Researcher: The target is a bacterial flavodoxin-like domain-containing protein, possibly just one domain of it. Its sequence is: MKKLLIATLLGLTAASAQVQAKTLLVYYSFTGNIEKAAVAVKDQTSTDVIQIQPAQKGLNYAANNYSLGSDLVDQIRSKPNDPSSYPAIDPVDVDFSKYDTVIIGTPLWWSNMAAPMQTFLFHNGKAIAGKKIGLIVSSASSGISGVERDARRLIPEGNFTKSLWIRSSQFSSAPKVVAEWLKANGLASK

The starting design is an 84-residue minibinder: MSERLSREEKKAILKKAIIAFQSSDELEGASDEEIDELVEEILKEPGWAELLAKADSKEEIEALYEAAARGDRKEFDRRAERLR

This is the structural model for those sequences.
């Protein structure tokens, strides 16, 4: 009885520990498809949003069957622990302690996570370990298991939900597909 | 099928390759119809449609898909070039 009353009074403290937690959306979008999903997340949740930008502008990663995109992810794969393997991105400064949930939105490049997002996670994956991680991946038709493998490598001990795989044909339905995914995985916010 | 694979045979080979080389978690809960829809989406990609029209063995189709699935662009391009 007295322990339950103490726990009930401390229940405001437990609720406050969860109430202060927010969702962070970090995305990289090359062709705009992931940006459509990011808009749907922002419209349907109370999230802070960060867009990853490559430091080098104007590159066509998709030219010649993603030859440049392929070269970048191959470079990372060959030396995944070497910081020089990761293409530079614009600086990102985030206080991750504000968030209990992080959603990562990225395109797939040759069955891997797009290299700019890999750079972000290489530098920040430990800071978001232990948080609830949702992964949104866009592809034309390729399966996303390689992107999930990259995410597990880059976010050690991440608490991953089921991923959202959005194919190019589905982006007109992004609000619905995102809403269903958020609900099914306990990612929906107030 | 004597000398050539039919379009339906190529689709069945591609479907089995998807199941073999994709993570079971990605395909978890997918109905047979949903996997058939994925095959049709792949066939609408101009590069895949051309390659499957020219590929004439189970081994070629499986090798193309496996290379794509593991992200081996050089192997994929090498095999694709021999068909074009």
């Amino acid at each position: 009885m007295k322990k339950l009353l103490i726990a009930t009074l401390l229940g405001l403290t437990a609720a406050s520990a969860q109430v202060q937690a927010k969702t962070l959306l970090v995305y990289y979008s090359f062709t705009g498809n992931i940006e459509k999903a990011a808009v749907a997340v922002k419209d349907q949740t109370s999230t802070d949003v960060i867009q990853i930008q490559p430091a080098q502008k104007g590159l066509n990663y998709a030219a010649n069957n993603y030859s440049l995109g392929s070269d970048l992810v191959d470079q990372i794969r060959s030396k995944p622990n070497d910081p020089s393997s990761y293409p530079a991105i614009d600086p990102v400064d985030v206080d991750f302690s504000k968030y209990d949930t992080v959603i990562i939105g990225t395109p797939l490049w040759w069955s891997n996570m797009a290299a700019p997002m890999q750079t972000f996670l290489f530098h920040n994956g430990k800071a978001i370990a232990g948080k609830k991680i949702g992964l949104i991946v866009s592809s034309a038709s390729s399966g996303i298991s390689g992107v999930e493998r990259d995410a597990r490598r880059l976010i050690p001990e991440g608490n991953f939900t089921k991923s959202l795989w959005i194919r190019s044909s589905q982006f007109s339905s992004a609000p619905k597909v995102v809403a269903e995914w958020l609900k099914a995985n306990g990612l929906a916010s107030k | 099928m004597s000398e050539r694979l039919s379009r339906e045979e190529k689709k069945a080979i591609l479907k089995k390759a998807i199941i073999a080389f994709q993570s079971s978690d990605e395909l978890e809960g997918a109905s047979d119809e949903e996997i058939d829809e994925l095959v049709e989406e792949i066939l609408k990609e101009p590069g895949w449609a051309e390659l499957l029209a020219k590929a004439d063995s189970k081994e070629e189709i499986e090798a193309l898909y496996e290379a794509a699935a593991r992200g081996d662009r050089k192997e994929f391009d090498r095999r694709a070039e021999r068909l074009r």

What is the site like?

Modeller: It is mostly loops and helices, combining aromatic residues such as W110 and W165, small residues such as S111 and S141, and charged ones such as D71, K162 and R167. All structures and binding effects here are computed predictions, not experimental measurements.

Researcher: What does E45→L do in a loop of the binder?

Modeller: The starting design cannot be placed reliably on the target, so E45 has no known partner. With leucine, the design is inferior by the score. Its placement is also uncertain, and no contact explains the drop.

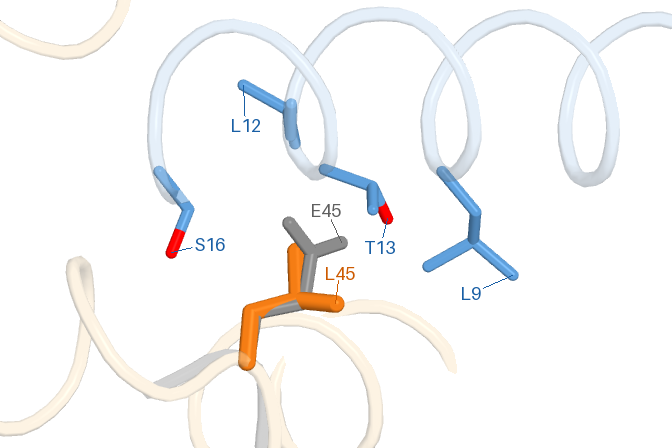
E45→L in overlaid models near target L9, L12, T13 and S16, with the old side chain gray, the new one orange and target residues blue. Throughout, dashed lines are the polar contacts of just the one model drawn; only those that persist from model to model count as bonds in the text.

Researcher: And E45→R/D72→A, again from the start?

Modeller: Neither loop residue has contacts I can assign. The pair is predicted to impair binding, and the pose stays unresolved. Both edits make the binder more positive, but I cannot tie that to any target residue.

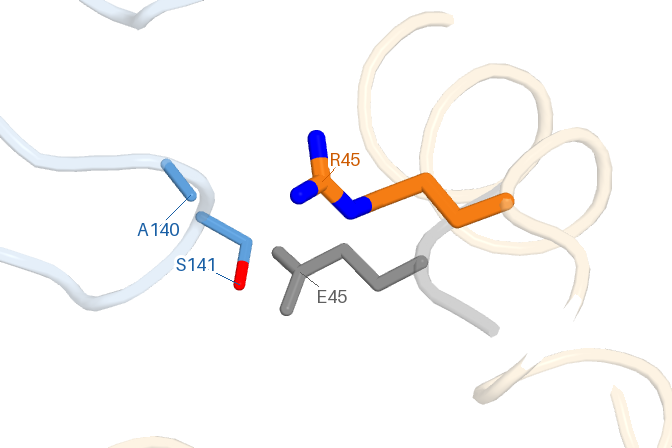
E45→R beside target A140 and S141.

Researcher: What about L38→F/R73→P?

Modeller: These sit in binder helices 3 and 6, with no dependable contacts in the starting design. The result is inferior by the score and still has no settled position. Proline may disturb its helix, though the phenylalanine could also be responsible.

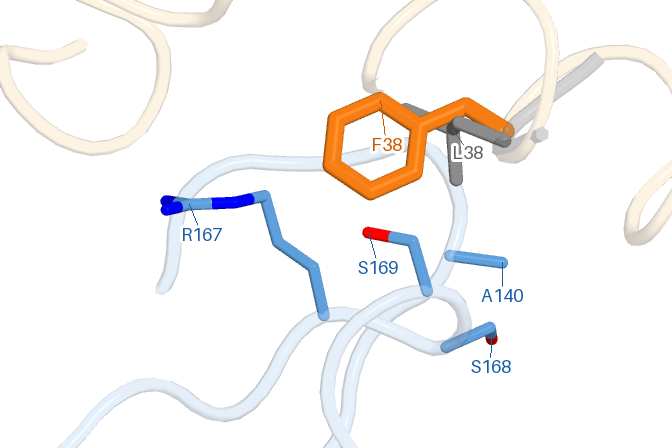
L38→F in overlaid models, with target A140, R167, S168 and S169.

Researcher: How does Q22→M/L38→K fare?

Modeller: The partners of loop residue Q22 and helical L38 are unknown at this point. These edits are predicted to impair binding, and the docking remains uncertain. Putting a charge in place of a hydrophobic side chain at 38 might be costly, but that edit is not isolated.

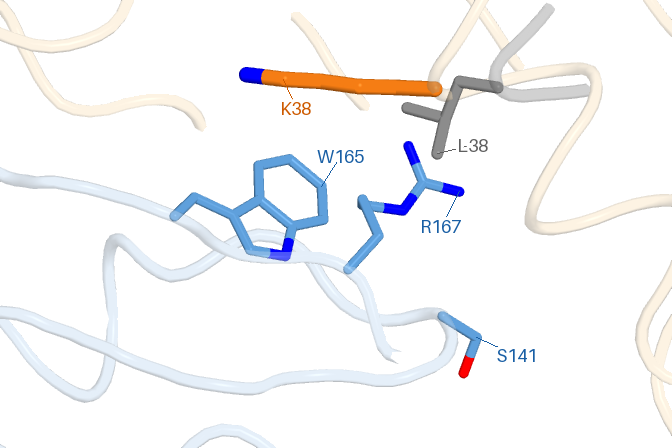
L38→K near target S141, W165 and R167.

Researcher: What happens with K16→R/I42→S?

Modeller: K16 in helix 1 and I42 in helix 3 likewise have no trustworthy contacts. The design is about level by the score, so the start is kept. One edit preserves a positive charge and the other removes hydrophobic bulk, but with neither design firmly placed, this says little about either position.

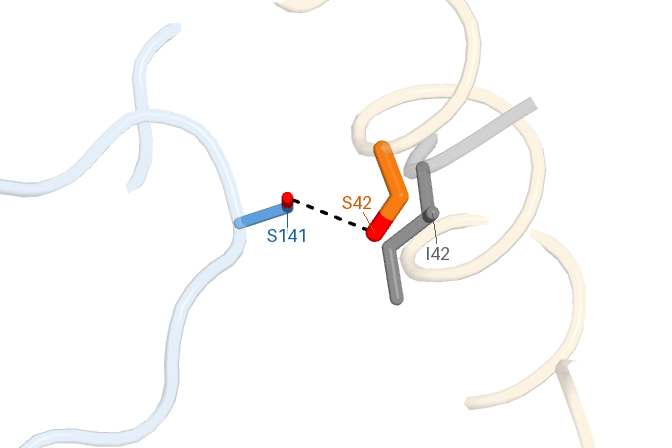
I42→S next to target S141.

Researcher: And A68→S/G71→E?

Modeller: A68 is in helix 5 and G71 in the following loop, both without assignable partners. This design is inferior by the score, with its pose still in doubt. Losing glycine could strain the loop, although no contact supports that guess.

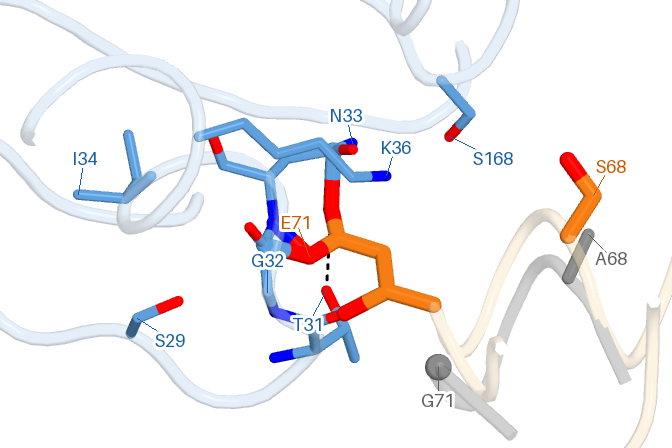
A68→S/G71→E in overlaid models, with target residues including S29, T31, N33, K36 and S168.

Researcher: What does Q22→L/E41→H do?

Modeller: Neither loop residue Q22 nor E41 in helix 3 has a defined partner beforehand. The modelled interface improves greatly, and this becomes the best design so far. The binder now takes a credible pose, with its L22 against target W165 and its H41 against target A140 and S168. Leucine plausibly suits the broad, nonpolar tryptophan ring, but the edits arrive together and neither can take sole credit. Both carry forward.

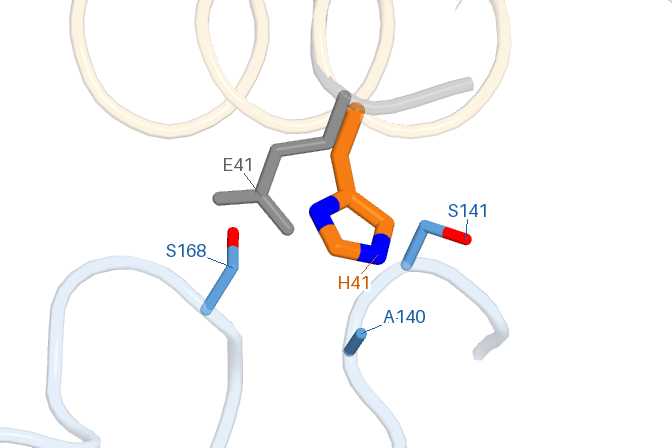
E41→H in overlaid models, with target A140, S141 and S168.

Researcher: On that background, what about D25→S?

Modeller: Binder D25, in helix 2, rests against target K162. The modelled interface deteriorates with this edit. Serine only grazes the lysine, so the cost probably comes from reduced packing and the loss of a negative charge near a positive one.

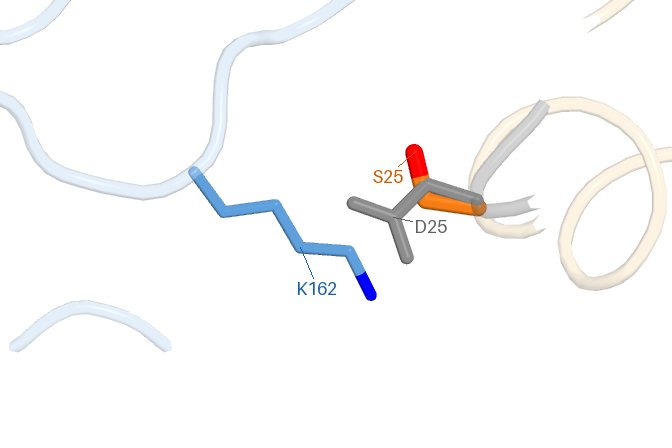
D25→S beside target K162.

Researcher: And A30→L?

Modeller: Binder A30 lies in a loop, just brushing target R167. Leucine is predicted to improve binding and joins the best design so far. It packs against target W165, while the binder loses the hydrogen bond from its G29 backbone to target R167 and the packing of its H41 on target S168. Extra hydrophobic cover on the tryptophan seems to outweigh those losses.

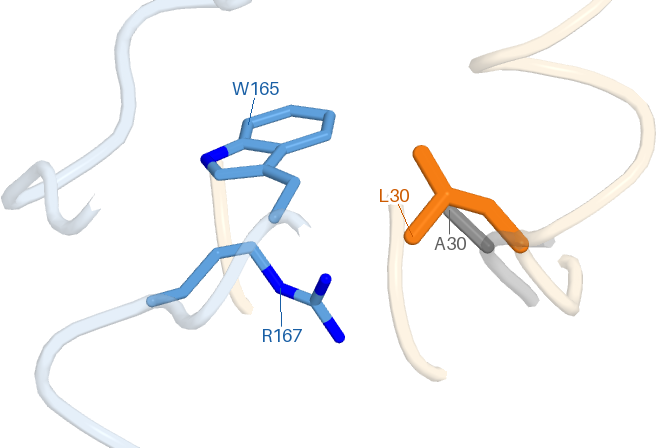
A30→L with target W165 and R167.

Researcher: How does L38→Y/R70→L compare with that?

Modeller: Binder L38 nestles against target S141, W165 and R167, while R70 in helix 5 skims target S111. The modelled interface deteriorates sharply. Y38 hydrogen-bonds to the backbone of target S141 and G143 and packs against S141, S142 and W165, but no longer R167. L70 makes only glancing contact with target R77, S111, N112 and R149. Tyrosine may fit less well despite its hydrogen bonds, or losing the binder's arginine may matter.

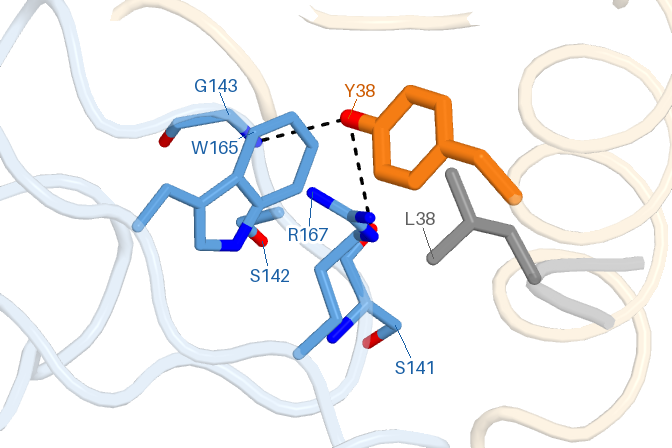
L38→Y among target S141, S142, G143, W165 and R167.

Researcher: What about H41→M/A69→L?

Modeller: Binder H41 now lightly touches target A140, S141 and S168, and the backbone of A69 in helix 5 hydrogen-bonds to target S111. The design is far inferior by the score. M41 grazes target A140, S168 and S169, L69 keeps the backbone bond, and a like-charge approach between binder E26 and target E148 disappears. These contacts do not explain so large a drop.

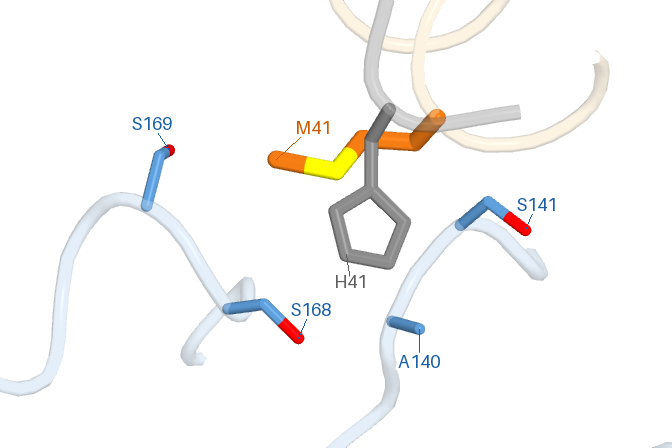
H41→M near target A140, S141, S168 and S169.

Researcher: What comes of E28→Q/I42→R?

Modeller: Binder E28, in helix 2, forms a salt bridge with target K162, and I42 leans on target S141. The pair is predicted to impair binding severely, leaving no reliable pose. Glutamine cannot keep the salt bridge, and arginine puts a long, charged chain where a compact hydrophobic one sits. Either could be the cause.

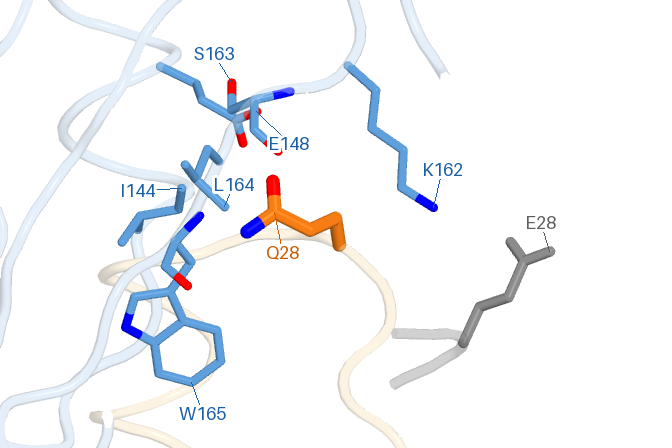
E28→Q in overlaid models, with target residues including I144, E148, K162 and W165.

Researcher: And E37→H/R70→S?

Modeller: Binder E37, in helix 3, only just reaches target S169, and R70 is similarly marginal at target S111. The result is far inferior by the score, and its placement becomes uncertain. Such faint contacts do not account for that. Both designs that replace R70 fare badly, suggesting a role for it, but each carries another edit.

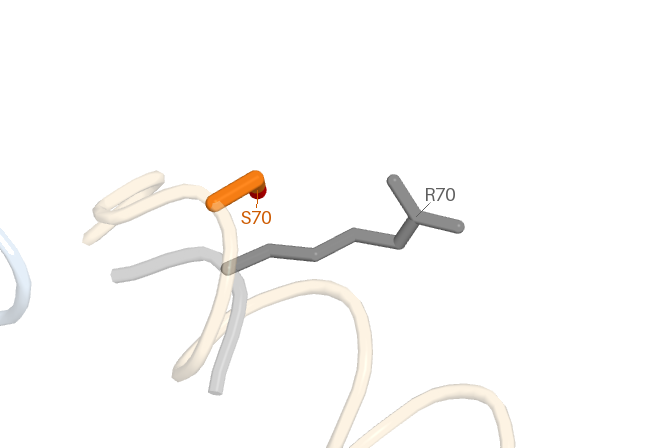
R70→S, with no target residue close enough to be drawn.

Researcher: What does E28→W/A68→W do?

Modeller: Binder E28 pairs with target K162, and the backbone of A68 hydrogen-bonds to target S111. The modelled interface deteriorates greatly, and no new contacts can be trusted. Tryptophan removes the charge at 28 and may be too bulky at 68 for a close backbone approach.

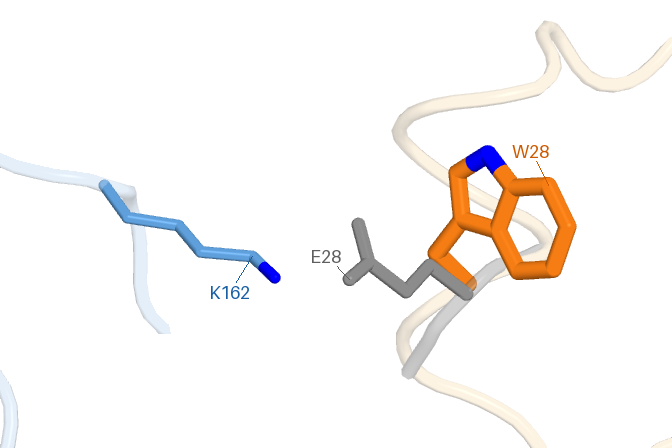
E28→W in overlaid models, beside target K162.

Researcher: How about E26→V/H41→M?

Modeller: Binder E26, in helix 2, packs against target G143 and W165 and hydrogen-bonds to the backbone of I144, though it lies near the like-charged E148. Binder H41 brushes target A140, S141 and S168. These edits are predicted to impair binding greatly, and the binder no longer docks convincingly. Valine's side chain cannot hydrogen-bond, which may outweigh any relief from repulsion. However, H41→M appears in another poor design and could share the blame.

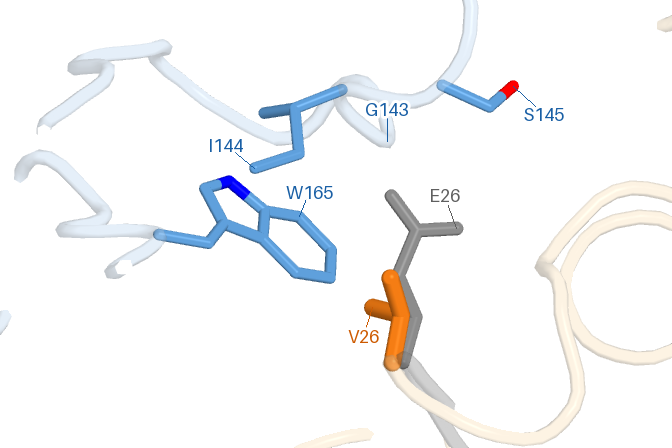
E26→V in overlaid models, with target G143, I144, S145 and W165.

Researcher: And D25→S/F76→I?

Modeller: Binder D25 now only grazes target K162, while F76 in helix 6 lies against target W110. The design is far inferior by the score, with no dependable pose. D25→S is unfavorable alone on the earlier background, and the larger drop here may reflect losing aromatic packing on W110 as well.

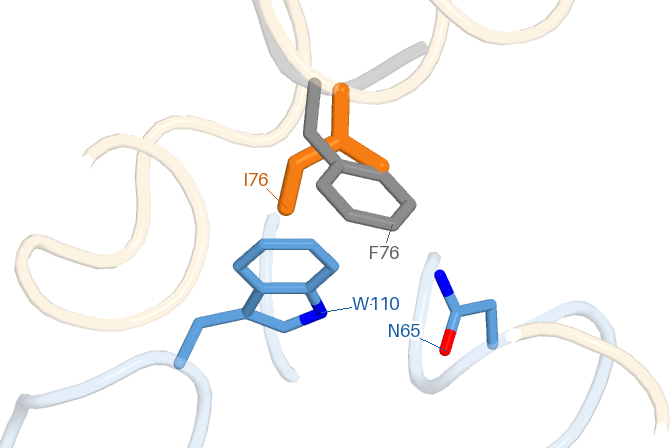
F76→I in overlaid models, near target N65 and W110.

Researcher: What happens with E34→D/H41→D?

Modeller: Both are in binder helix 3, where E34 forms a salt bridge with target R167 and H41 skims target A140, S141 and S168. The modelled interface improves, making this the best design so far. D34 keeps the salt bridge, and D41 stays peripheral, also brushing target S169. Binder E37 gains a salt bridge to target R167 and binder R73 a hydrogen bond to target S70, while L30 comes off target W165. The edits may let the binder settle with better polar pairing, though their shares cannot be separated.

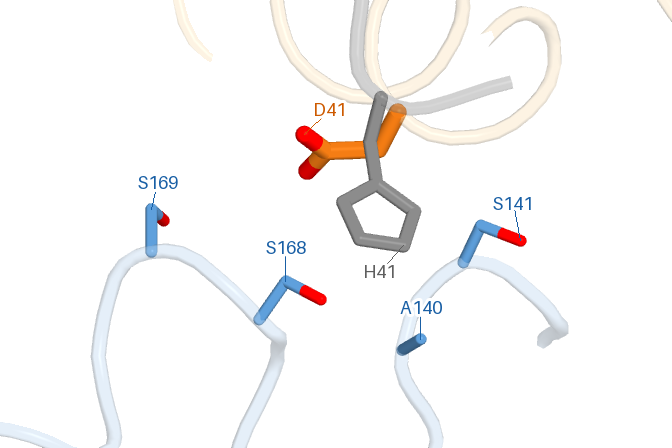
H41→D near target A140, S141, S168 and S169.

Researcher: Which design is best overall?

Modeller: That one, which carries Q22→L/A30→L/E34→D/E41→D relative to the start. It is far superior to the start by the score, and its interface is predicted with confidence. Its sequence is: MSERLSREEKKAILKKAIIAFLSSDELEGLSDEDIDELVEDILKEPGWAELLAKADSKEEIEALYEAAARGDRKEFDRRAERLR

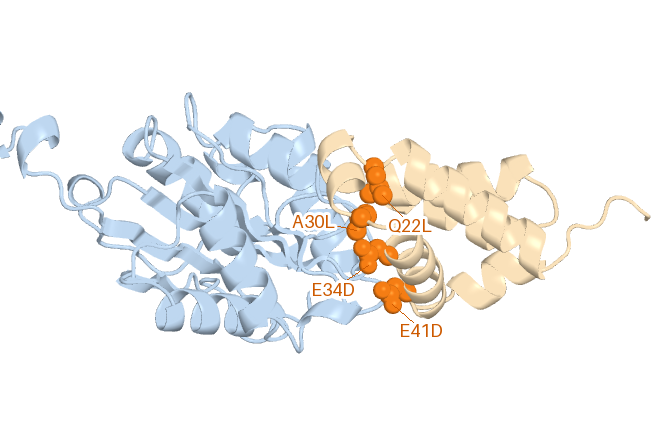
The whole final complex, with the target pale blue, the binder pale orange and side chains that differ from the start as orange spheres.

Researcher: So what does this target want from a binder?

Modeller: The predictions favor nonpolar packing on target W165, supplied by binder L22 and L38, and an aromatic partner for target W110, supplied by F76. Around target R167, they favor acidic side chains at binder 34 and 37, with L30 packing alongside. Binder E26 also lies against W165 and hydrogen-bonds to the backbone of target I144, while target S141 takes packing from L38 and I42 and a hydrogen bond from E45.

Elsewhere, binder A68 and A69 offer their backbones to target S111, and binder R73 lies along target S67 and W110, hydrogen-bonds to S70 and pairs with D71. Binder position 41 accommodates histidine or aspartate.

The predictions argue against serine at binder 25. Less certainly, because the evidence comes from paired edits, they disfavor bulk at 68 or 69, tyrosine at 38, methionine at 41, arginine at 42, and giving up E26, E28, E37, R70 or F76.